Shaping a nanobody against a (2Fe-2S)-binding protein

Our target is a (2Fe-2S)-binding protein from a Deltaproteobacteria bacterium, or possibly one domain of it.

Target sequence: MPVRFHFPDGQECEVESYSQLNLLAHAQIAERSVQSRCGGHRECGTCRVRIESGKVNEPSAEELELLHRAGAAPGMRLACQVFPESADPAGQPVVVRVPGEKFVDARGKSRR

Starting nanobody: QVQLVESGGGSVQAGGSLRLSCAASGVNFRIVFVGWFRQAPGKQREFVAAIIVRGGSTYYADSVKGRFTITRDNAKNTMYLQMDSLKPEDTAVYYCNAVFKKSSGRHSNYWGQGTQVTVSS

Co-folded model of the target and the binder:
Amino acid sequence: MPVRFHFPDGQECEVESYSQLNLLAHAQIAERSVQSRCGGHRECGTCRVRIESGKVNEPSAEELELLHRAGAAPGMRLACQVFPESADPAGQPVVVRVPGEKFVDARGKSRR
Amino acid sequence: QVQLVESGGGSVQAGGSLRLSCAASGVNFRIVFVGWFRQAPGKQREFVAAIIVRGGSTYYADSVKGRFTITRDNAKNTMYLQMDSLKPEDTAVYYCNAVFKKSSGRHSNYWGQGTQVTVSS
Repeated sequence: MPVRFHFPDGQECEVESYSQLNLLAHAQIAERSVQSRCGGHRECGTCRVRIESGKVNEPSAEELELLHRAGAAPGMRLACQVFPESADPAGQPVVVRVPGEKFVDARGKSRR
Repeated sequence: QVQLVESGGGSVQAGGSLRLSCAASGVNFRIVFVGWFRQAPGKQREFVAAIIVRGGSTYYADSVKGRFTITRDNAKNTMYLQMDSLKPEDTAVYYCNAVFKKSSGRHSNYWGQGTQVTVSS
């Protein structure tokens, strides 16, 4: 089961899924960037992506709070907090859409 | 053609240490990821540790954090898994997995043959 990324430049890439690695790590394996000002520590809210299909972990309360504080659109996830699920070995690819928008670091500021 | 060869397995008493090696050889590919996996009899293969070559980020399964360390020797094109404070539940065949990038932008995934680690109580 792969992770498939759709980037704003129209390029796609696939990497084999590793359920213990987050989507930032998968993008790094594909040698493509997903923005993350804090380096994947669930602090900045800038690593926003959309999961279009495939099985991933449910968001924690902490992830949801940060997304809300950062003003993220409904349905977005933080790539540093998303892991492909290994419980569905015959399942669909995890399809990830990477937005083209640059996001403002949410650390030390109130919700916009 | 890329080949991955694991070595360094063996038998050790609980509390002991082992260092596994994963040596890559072959043609003009660039290594982008190396991971270690293990499989005990009757169980599914599980993730142990990984390193992403660009940037050097490391990842560990919770069951091995603080006890295992993955490192890389660029000069020898070799990856190491240092395993300290070994426990009987670490007994398994350990497999090296690597992702290589071709100049075409495609990724190729390779597995080694495995090396046995046995930890006696």

Numbering runs sequentially along each chain, not by an antibody scheme. The site on the target spans a strand around Glu16, a loop bearing Tyr18, Gln20 and Leu21, and a helix from Ala25 to Ala30, followed by Glu31. Every structure and effect here comes from computation, not experiment. Changed residues always belong to the binder, and the partners they touch to the target. Each variant is built on, and compared with, the best design so far.

1. We begin with Phe33Leu, Tyr59Arg and Asn109Gly, one change in each CDR. Phe33 rests on target Tyr18, Leu21 and Ile29, Tyr59 rests on Leu21 and Ala25, and Asn109 hydrogen-bonds to Glu16 and Tyr18. Together, these changes are expected to weaken the complex greatly. No reliable pose emerges, perhaps because two rings leave a nonpolar patch at once.

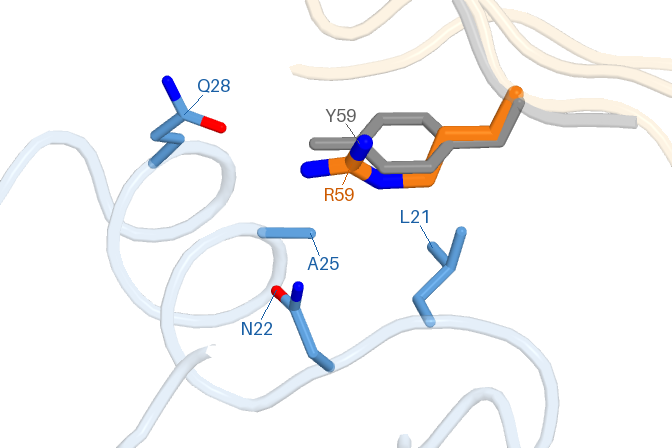
Tyr59Arg is overlaid on the earlier pose near target Leu21 and Ala25, with the old side chain gray, the new orange and the target blue. Throughout, dashed lines are the polar contacts of just the one model drawn; some don't hold up in repeat predictions, and the text doesn't count them.

2. Next come Phe33Glu, Ser57Leu and Asn109Arg, replacing that same phenylalanine and asparagine, plus a CDR2 serine that grazes target Gln28. This variant is predicted to bind far more loosely. Its position is uncertain, but a carboxylate among nonpolar side chains is probably costly.

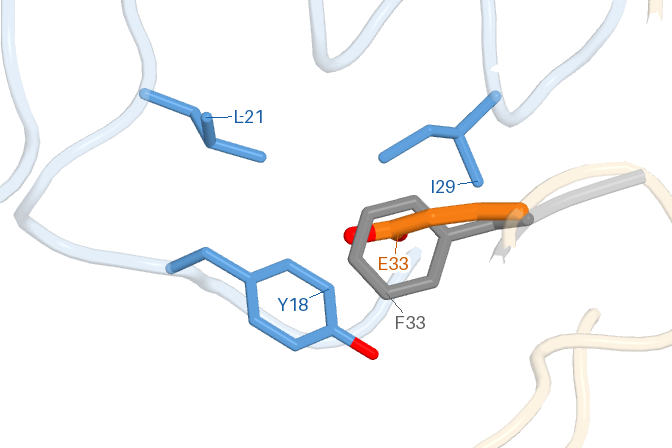
Phe33Glu is overlaid on the earlier pose beside target Tyr18, Leu21 and Ile29.

3. Arg30 in CDR1 forms a salt bridge with target Glu31, Ile52 in CDR2 lies against Ala25, Gln28 and Ile29, and Ser57 skims Gln28. Once Arg30Lys, Ile52Pro and Ser57Arg are introduced, we have a much weaker predicted binder. The model cannot place it confidently. Lysine keeps the charge, so I suspect proline, which restricts the backbone and offers less packing surface.

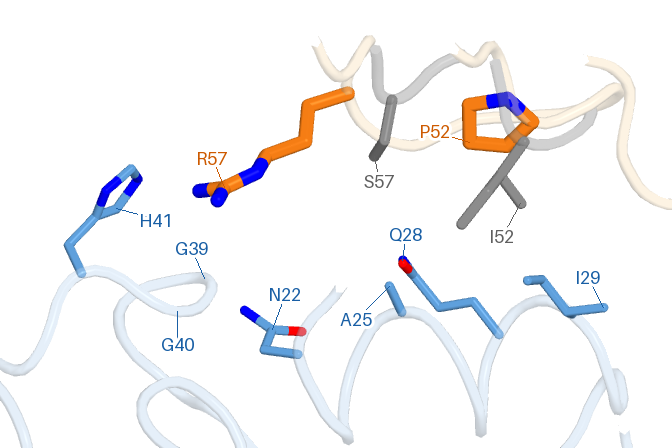
Ile52Pro and Ser57Arg are overlaid on the earlier pose near target Ala25, Gln28 and Ile29.

4. Now the binder takes Phe33Val, Tyr59Phe and Lys101Ile, altering both rings over target Leu21 and a CDR3 lysine paired with Glu31. Its computed grip loosens sharply. Again there is no dependable pose. Every replacement of Phe33 has accompanied a steep drop, suggesting that its large ring matters.

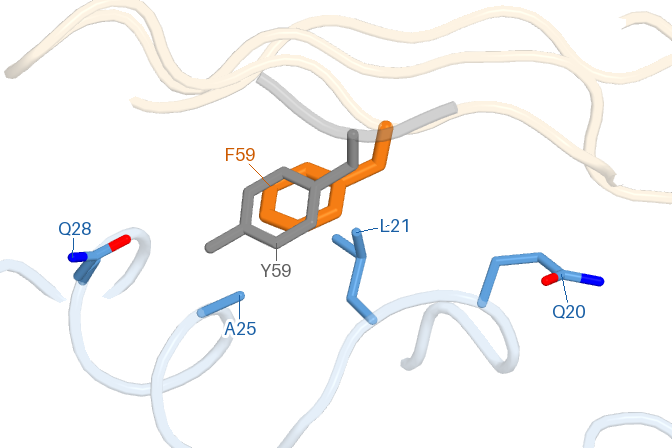
Tyr59Phe is shown with target Leu21, Ala25 and Gln28.

5. Tyr59Glu and Asn97Leu replace the ring on target Leu21 and Ala25 and a CDR3 amide hydrogen-bonded to Tyr18. We expect a much weaker complex. No convincing arrangement appears, plausibly because charge arrives at a nonpolar spot while a polar partner disappears.

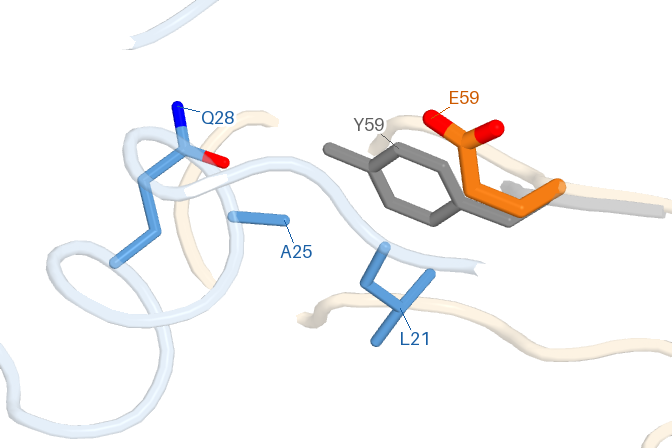
Tyr59Glu is shown with target Leu21, Ala25 and Gln28.

6. Consider Lys101Leu, His107Thr and Asn109Ser, all in CDR3. Lys101 pairs with target Glu31, His107 brushes Ile29 and Ala30, and Asn109 bonds to Glu16 and Tyr18. This variant is predicted to bind more tightly and becomes the best design so far. Leu101 packs against Ala30 and Glu31, and Ser109 keeps a bond to Glu16. Thr107 touches Val15 and hydrogen-bonds to the backbone at Glu14 and Glu16. Binder Gly105 also bonds to Glu14, and binder Arg54 reaches Glu31. Pairing the loop with the target strand probably outweighs the lost salt bridge.

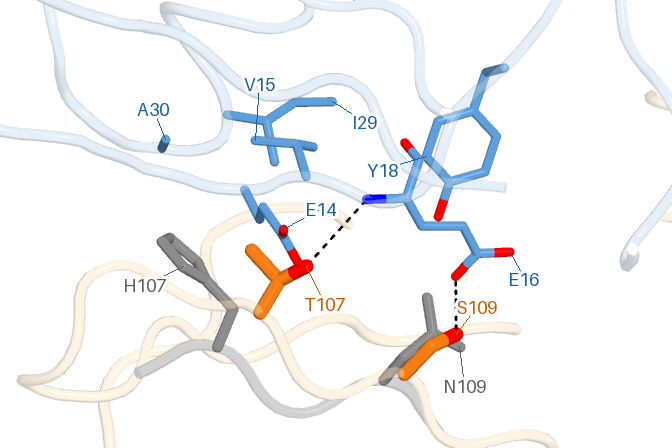
His107Thr and Asn109Ser are shown with target Glu14, Val15, Glu16 and Tyr18.

7. Tyr59 now rests on target Leu21, Asn97 bonds to Tyr18, and Val99 in CDR3 just reaches Tyr18. With Tyr59Arg, Asn97Gln and Val99Tyr, the nanobody becomes a far weaker binder in the model. No trustworthy pose results; longer side chains may crowd Tyr18, and position 59 again trades its ring for a charge.

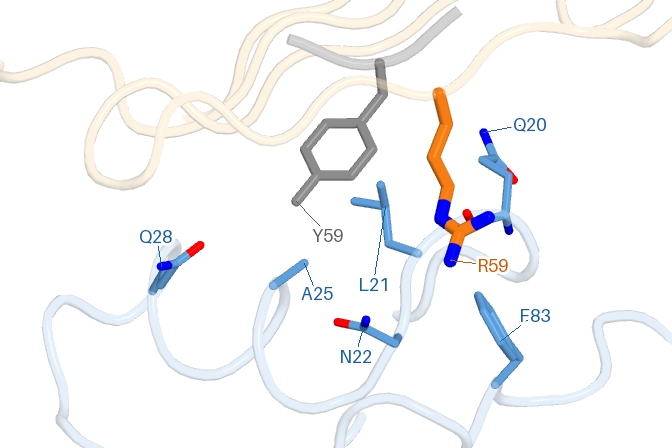
Tyr59Arg is shown with target Gln20, Leu21 and Ala25.

8. CDR2 is altered by Ile52Arg and Arg54Asp. Ile52 lies on the target helix, while Arg54 touches Glu31 and bonds to its backbone. The predicted grip is greatly loosened. The placement is unresolved, but arginine probably suits the helix poorly, and aspartate could repel Glu31.

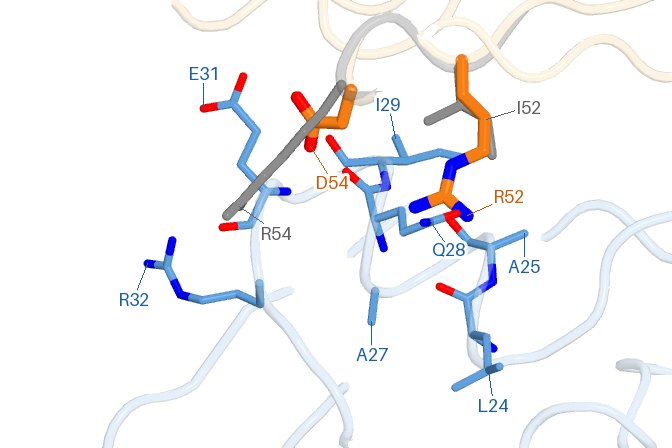
Ile52Arg and Arg54Asp are overlaid on the earlier pose near target Gln28, Ile29 and Glu31.

9. Thr107Ile and Ser109Gly remove two hydroxyls, from residues that bond to the target strand at Glu14 and Glu16. The pair is expected to weaken the complex. Ile107 settles against Ala30, Gly109 makes no lasting contact, and binder Gly105 and Arg106 lose Glu14. The loop seems to peel off the strand.

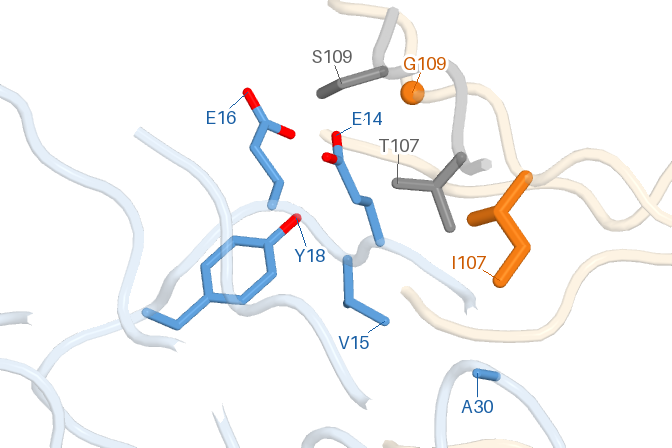
Thr107Ile and Ser109Gly are shown with target Glu14, Glu16 and Ala30.

10. Take Val32Thr and Gly105Leu. Val32 in CDR1 touches target Ile29 and Glu31, and Gly105 bonds through its backbone to Glu14. Predicted binding is tighter, and we carry both changes forward. Thr32 keeps its packing and adds a hydrogen bond to the Ile29 backbone, while Leu105 lies against Gln11 and Glu12. Either gain might offset what binder Arg54 and Arg106 lose: a bond to Glu31 and a salt bridge with Glu14, respectively.

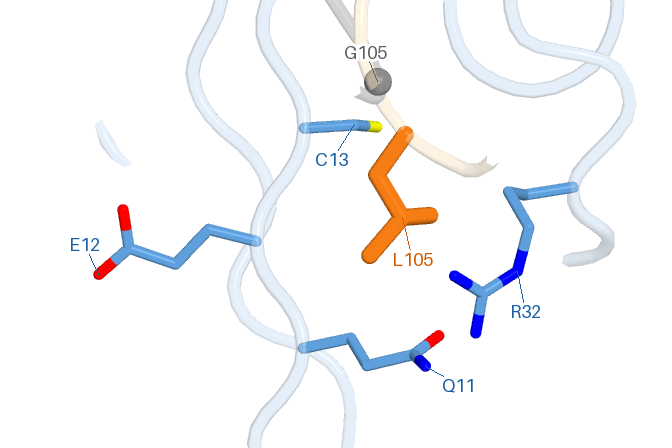
Gly105Leu is shown with target Gln11, Glu12 and Cys13.

11. Thr32 bonds to target Ile29, Leu101 touches Glu31, and Ser109 bonds to Glu16. Once Thr32His, Leu101Phe and Ser109Pro are introduced, the modelled binder is weaker. His32 keeps the same contacts, Phe101 shifts to Ala30, and Pro109 touches Glu16 without bonding. That missing bond may contribute, though binder Thr107 gains strand contacts, so the explanation is incomplete.

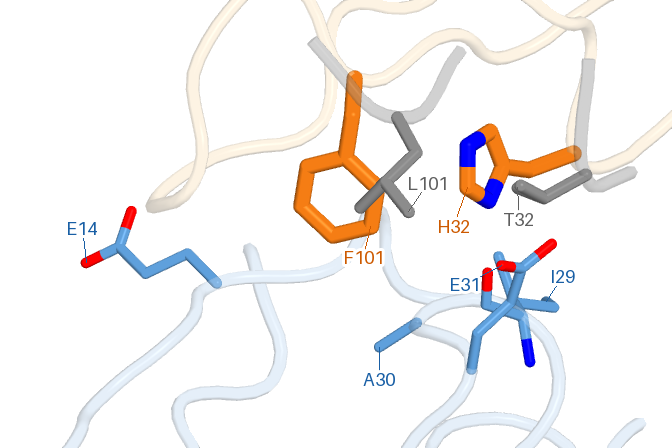
Thr32His and Leu101Phe are shown with target Ile29, Ala30 and Glu31.

12. CDR3 now takes Val99Leu, Phe100Leu and Ser108Leu. Val99 touches target Ile29; the other two have no consistent partner. The computed grip tightens, making this the best design so far. Leu99 spans Glu16, Tyr18 and Ile29, and binder Thr107 pairs backbone to backbone with Glu14. Leu100 and Leu108 still make no lasting contact. Better filling at 99 is the likeliest reason, though the others could shape the loop.

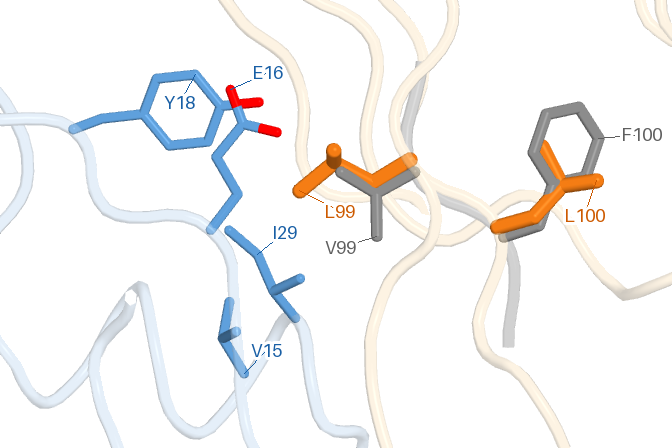
Val99Leu and Phe100Leu are shown with target Glu16, Tyr18 and Ile29.

13. Ile52Pro, Arg54Glu and Leu105Thr change residues that meet the target helix, Glu31 and the Glu14 backbone, respectively. They are expected to weaken the complex severely. No pose is convincing. Proline at 52 and an acid at 54 both echo earlier losses, though neither is tested alone.

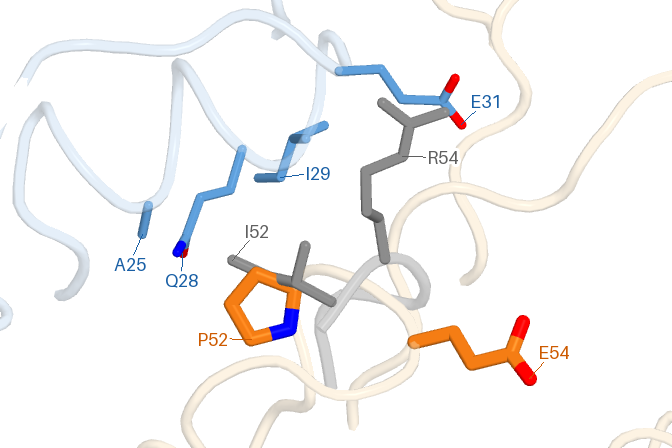
Ile52Pro and Arg54Glu are shown with target Ala25, Gln28, Ile29 and Glu31.

14. We turn to Ser57Asp, Leu99Tyr and Ser104Gly. Ser57 grazes target Gln28, Leu99 spans Glu16, Tyr18 and Ile29, and Ser104 skims Glu12 and Cys13. This variant is predicted to bind much more loosely. Asp57 still grazes Gln28, and Gly104 drifts free. Tyr99 adds Val15 and bonds to Glu16, yet binder Leu105 and Arg106 lose Glu14. The ring may displace the loop, or glycine may slacken it.

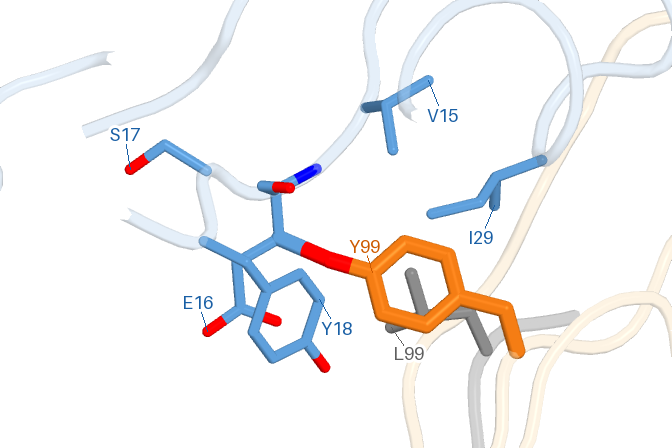
Leu99Tyr is shown with target Val15, Glu16, Tyr18 and Ile29.

15. Tyr59 covers target Leu21 and Ala25, Leu105 bonds to the Glu14 backbone, and Ser109 bonds to Glu16. Introducing Tyr59Phe, Leu105Arg and Ser109Tyr gives a weaker predicted binder. Phe59 preserves the packing, and Arg105 keeps the backbone bond while adding Cys13. Tyr109 merely leans on Glu16, so the lost hydrogen bond is again a suspect.

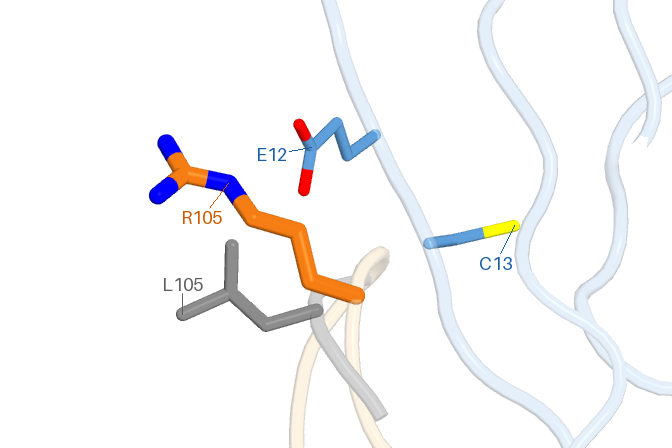
Leu105Arg is shown with target Glu12 and Cys13.

16. The loop is altered by Ser104Gly, Leu105Arg and Thr107Ile. Ser104 skims target Glu12 and Cys13, while Leu105 and Thr107 pair with the strand at Glu14. The modelled grip is far looser. Gly104 and Arg105 scarcely reach the target, Ile107 moves to Ala30, and even binder Asn97 loses its bond to Tyr18. Unpairing the strand may unsettle the wider interface.

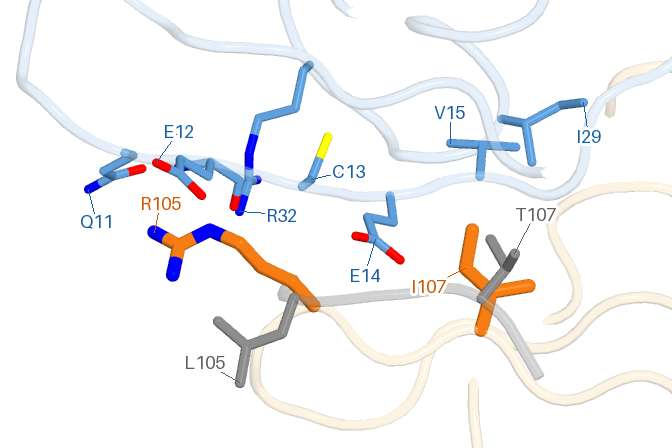
Thr107Ile and Leu105Arg are shown with target Cys13, Glu14 and Val15.

17. Ser57Asn and Thr107Ile replace a serine grazing target Gln28 and the threonine lying along Glu14 to Glu16. We expect a greatly weakened complex. Asn57 still grazes Gln28, but Ile107 again leaves for Ala30, and binder Leu105 and Arg106 lose Glu14. Isoleucine is branched like threonine, so the hydroxyl probably helps hold the loop in place.

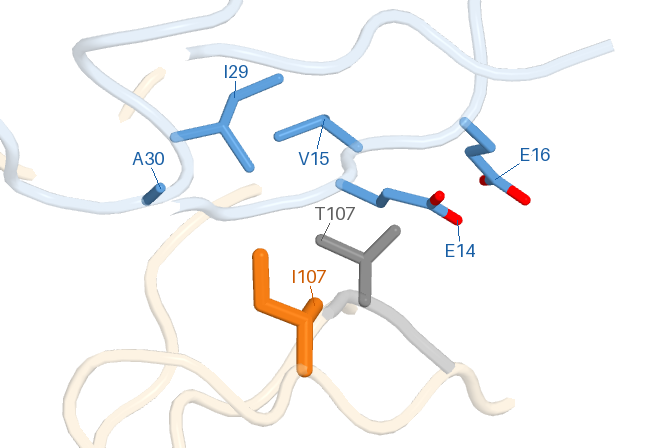
Thr107Ile is shown with target Glu14, Val15, Glu16 and Ala30.

18. Here we have Leu99Trp, Leu105Tyr and Thr107Ile, changing the leucine between target Tyr18 and Ile29 and both residues paired with Glu14. Predicted binding is much looser. Trp99 adds Val15 and a bond to Tyr18, and Tyr105 touches Cys13, but Ile107 makes only glancing contacts. Extra aromatic surface apparently cannot replace the strand pairing.

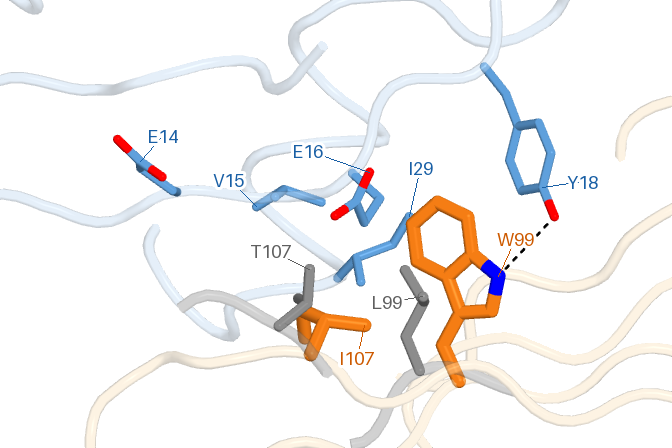
Leu99Trp and Thr107Ile are shown with target Glu14, Glu16, Tyr18 and Ile29.

The best design overall is variant 12, which combines its own changes with those of variants 6 and 10. Its interface is confidently modelled, and it is predicted to bind far better than the starting nanobody.

Final sequence: QVQLVESGGGSVQAGGSLRLSCAASGVNFRITFVGWFRQAPGKQREFVAAIIVRGGSTYYADSVKGRFTITRDNAKNTMYLQMDSLKPEDTAVYYCNALLLKSSLRTLSYWGQGTQVTVSS

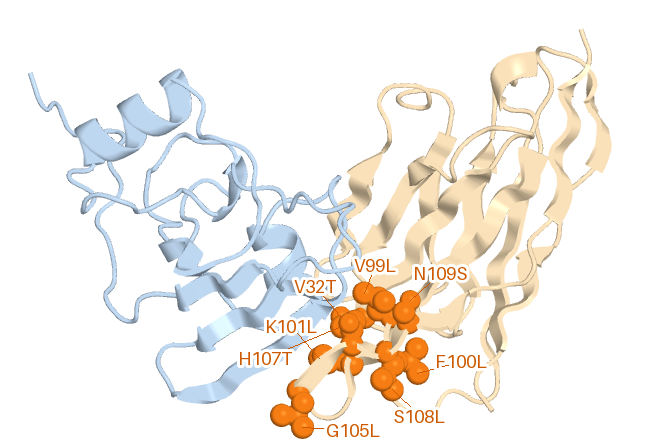
The final complex shows the target in pale blue and the binder in pale orange, with changed side chains as orange spheres.

So what does this target want? Because changes always come in groups, our lessons are inferences. The predictions favor nonpolar cover over target Tyr18, Leu21, Ala25 and Ile29, supplied by the binder's rings at 33 and 59, isoleucine at 52 and a medium-sized leucine at 99. Framework Phe37 and Phe47, never varied, add packing on target Tyr18 and Gln20.

Around that patch, they favor well-placed polar groups: binder Thr32 on the target's Ile29 backbone, Asn97 on Tyr18, and Arg30 and Arg54 by Glu31, where leucine serves at 101. They also favor CDR3 lying along target Glu14 to Glu16, held by the backbone of 105 and small hydroxyl side chains at 107 and 109.

They disfavor charges in the nonpolar patch, proline at 52, acids at 54, large rings at 99 and isoleucine at 107. Added contacts do not appear to help when the loop leaves the strand.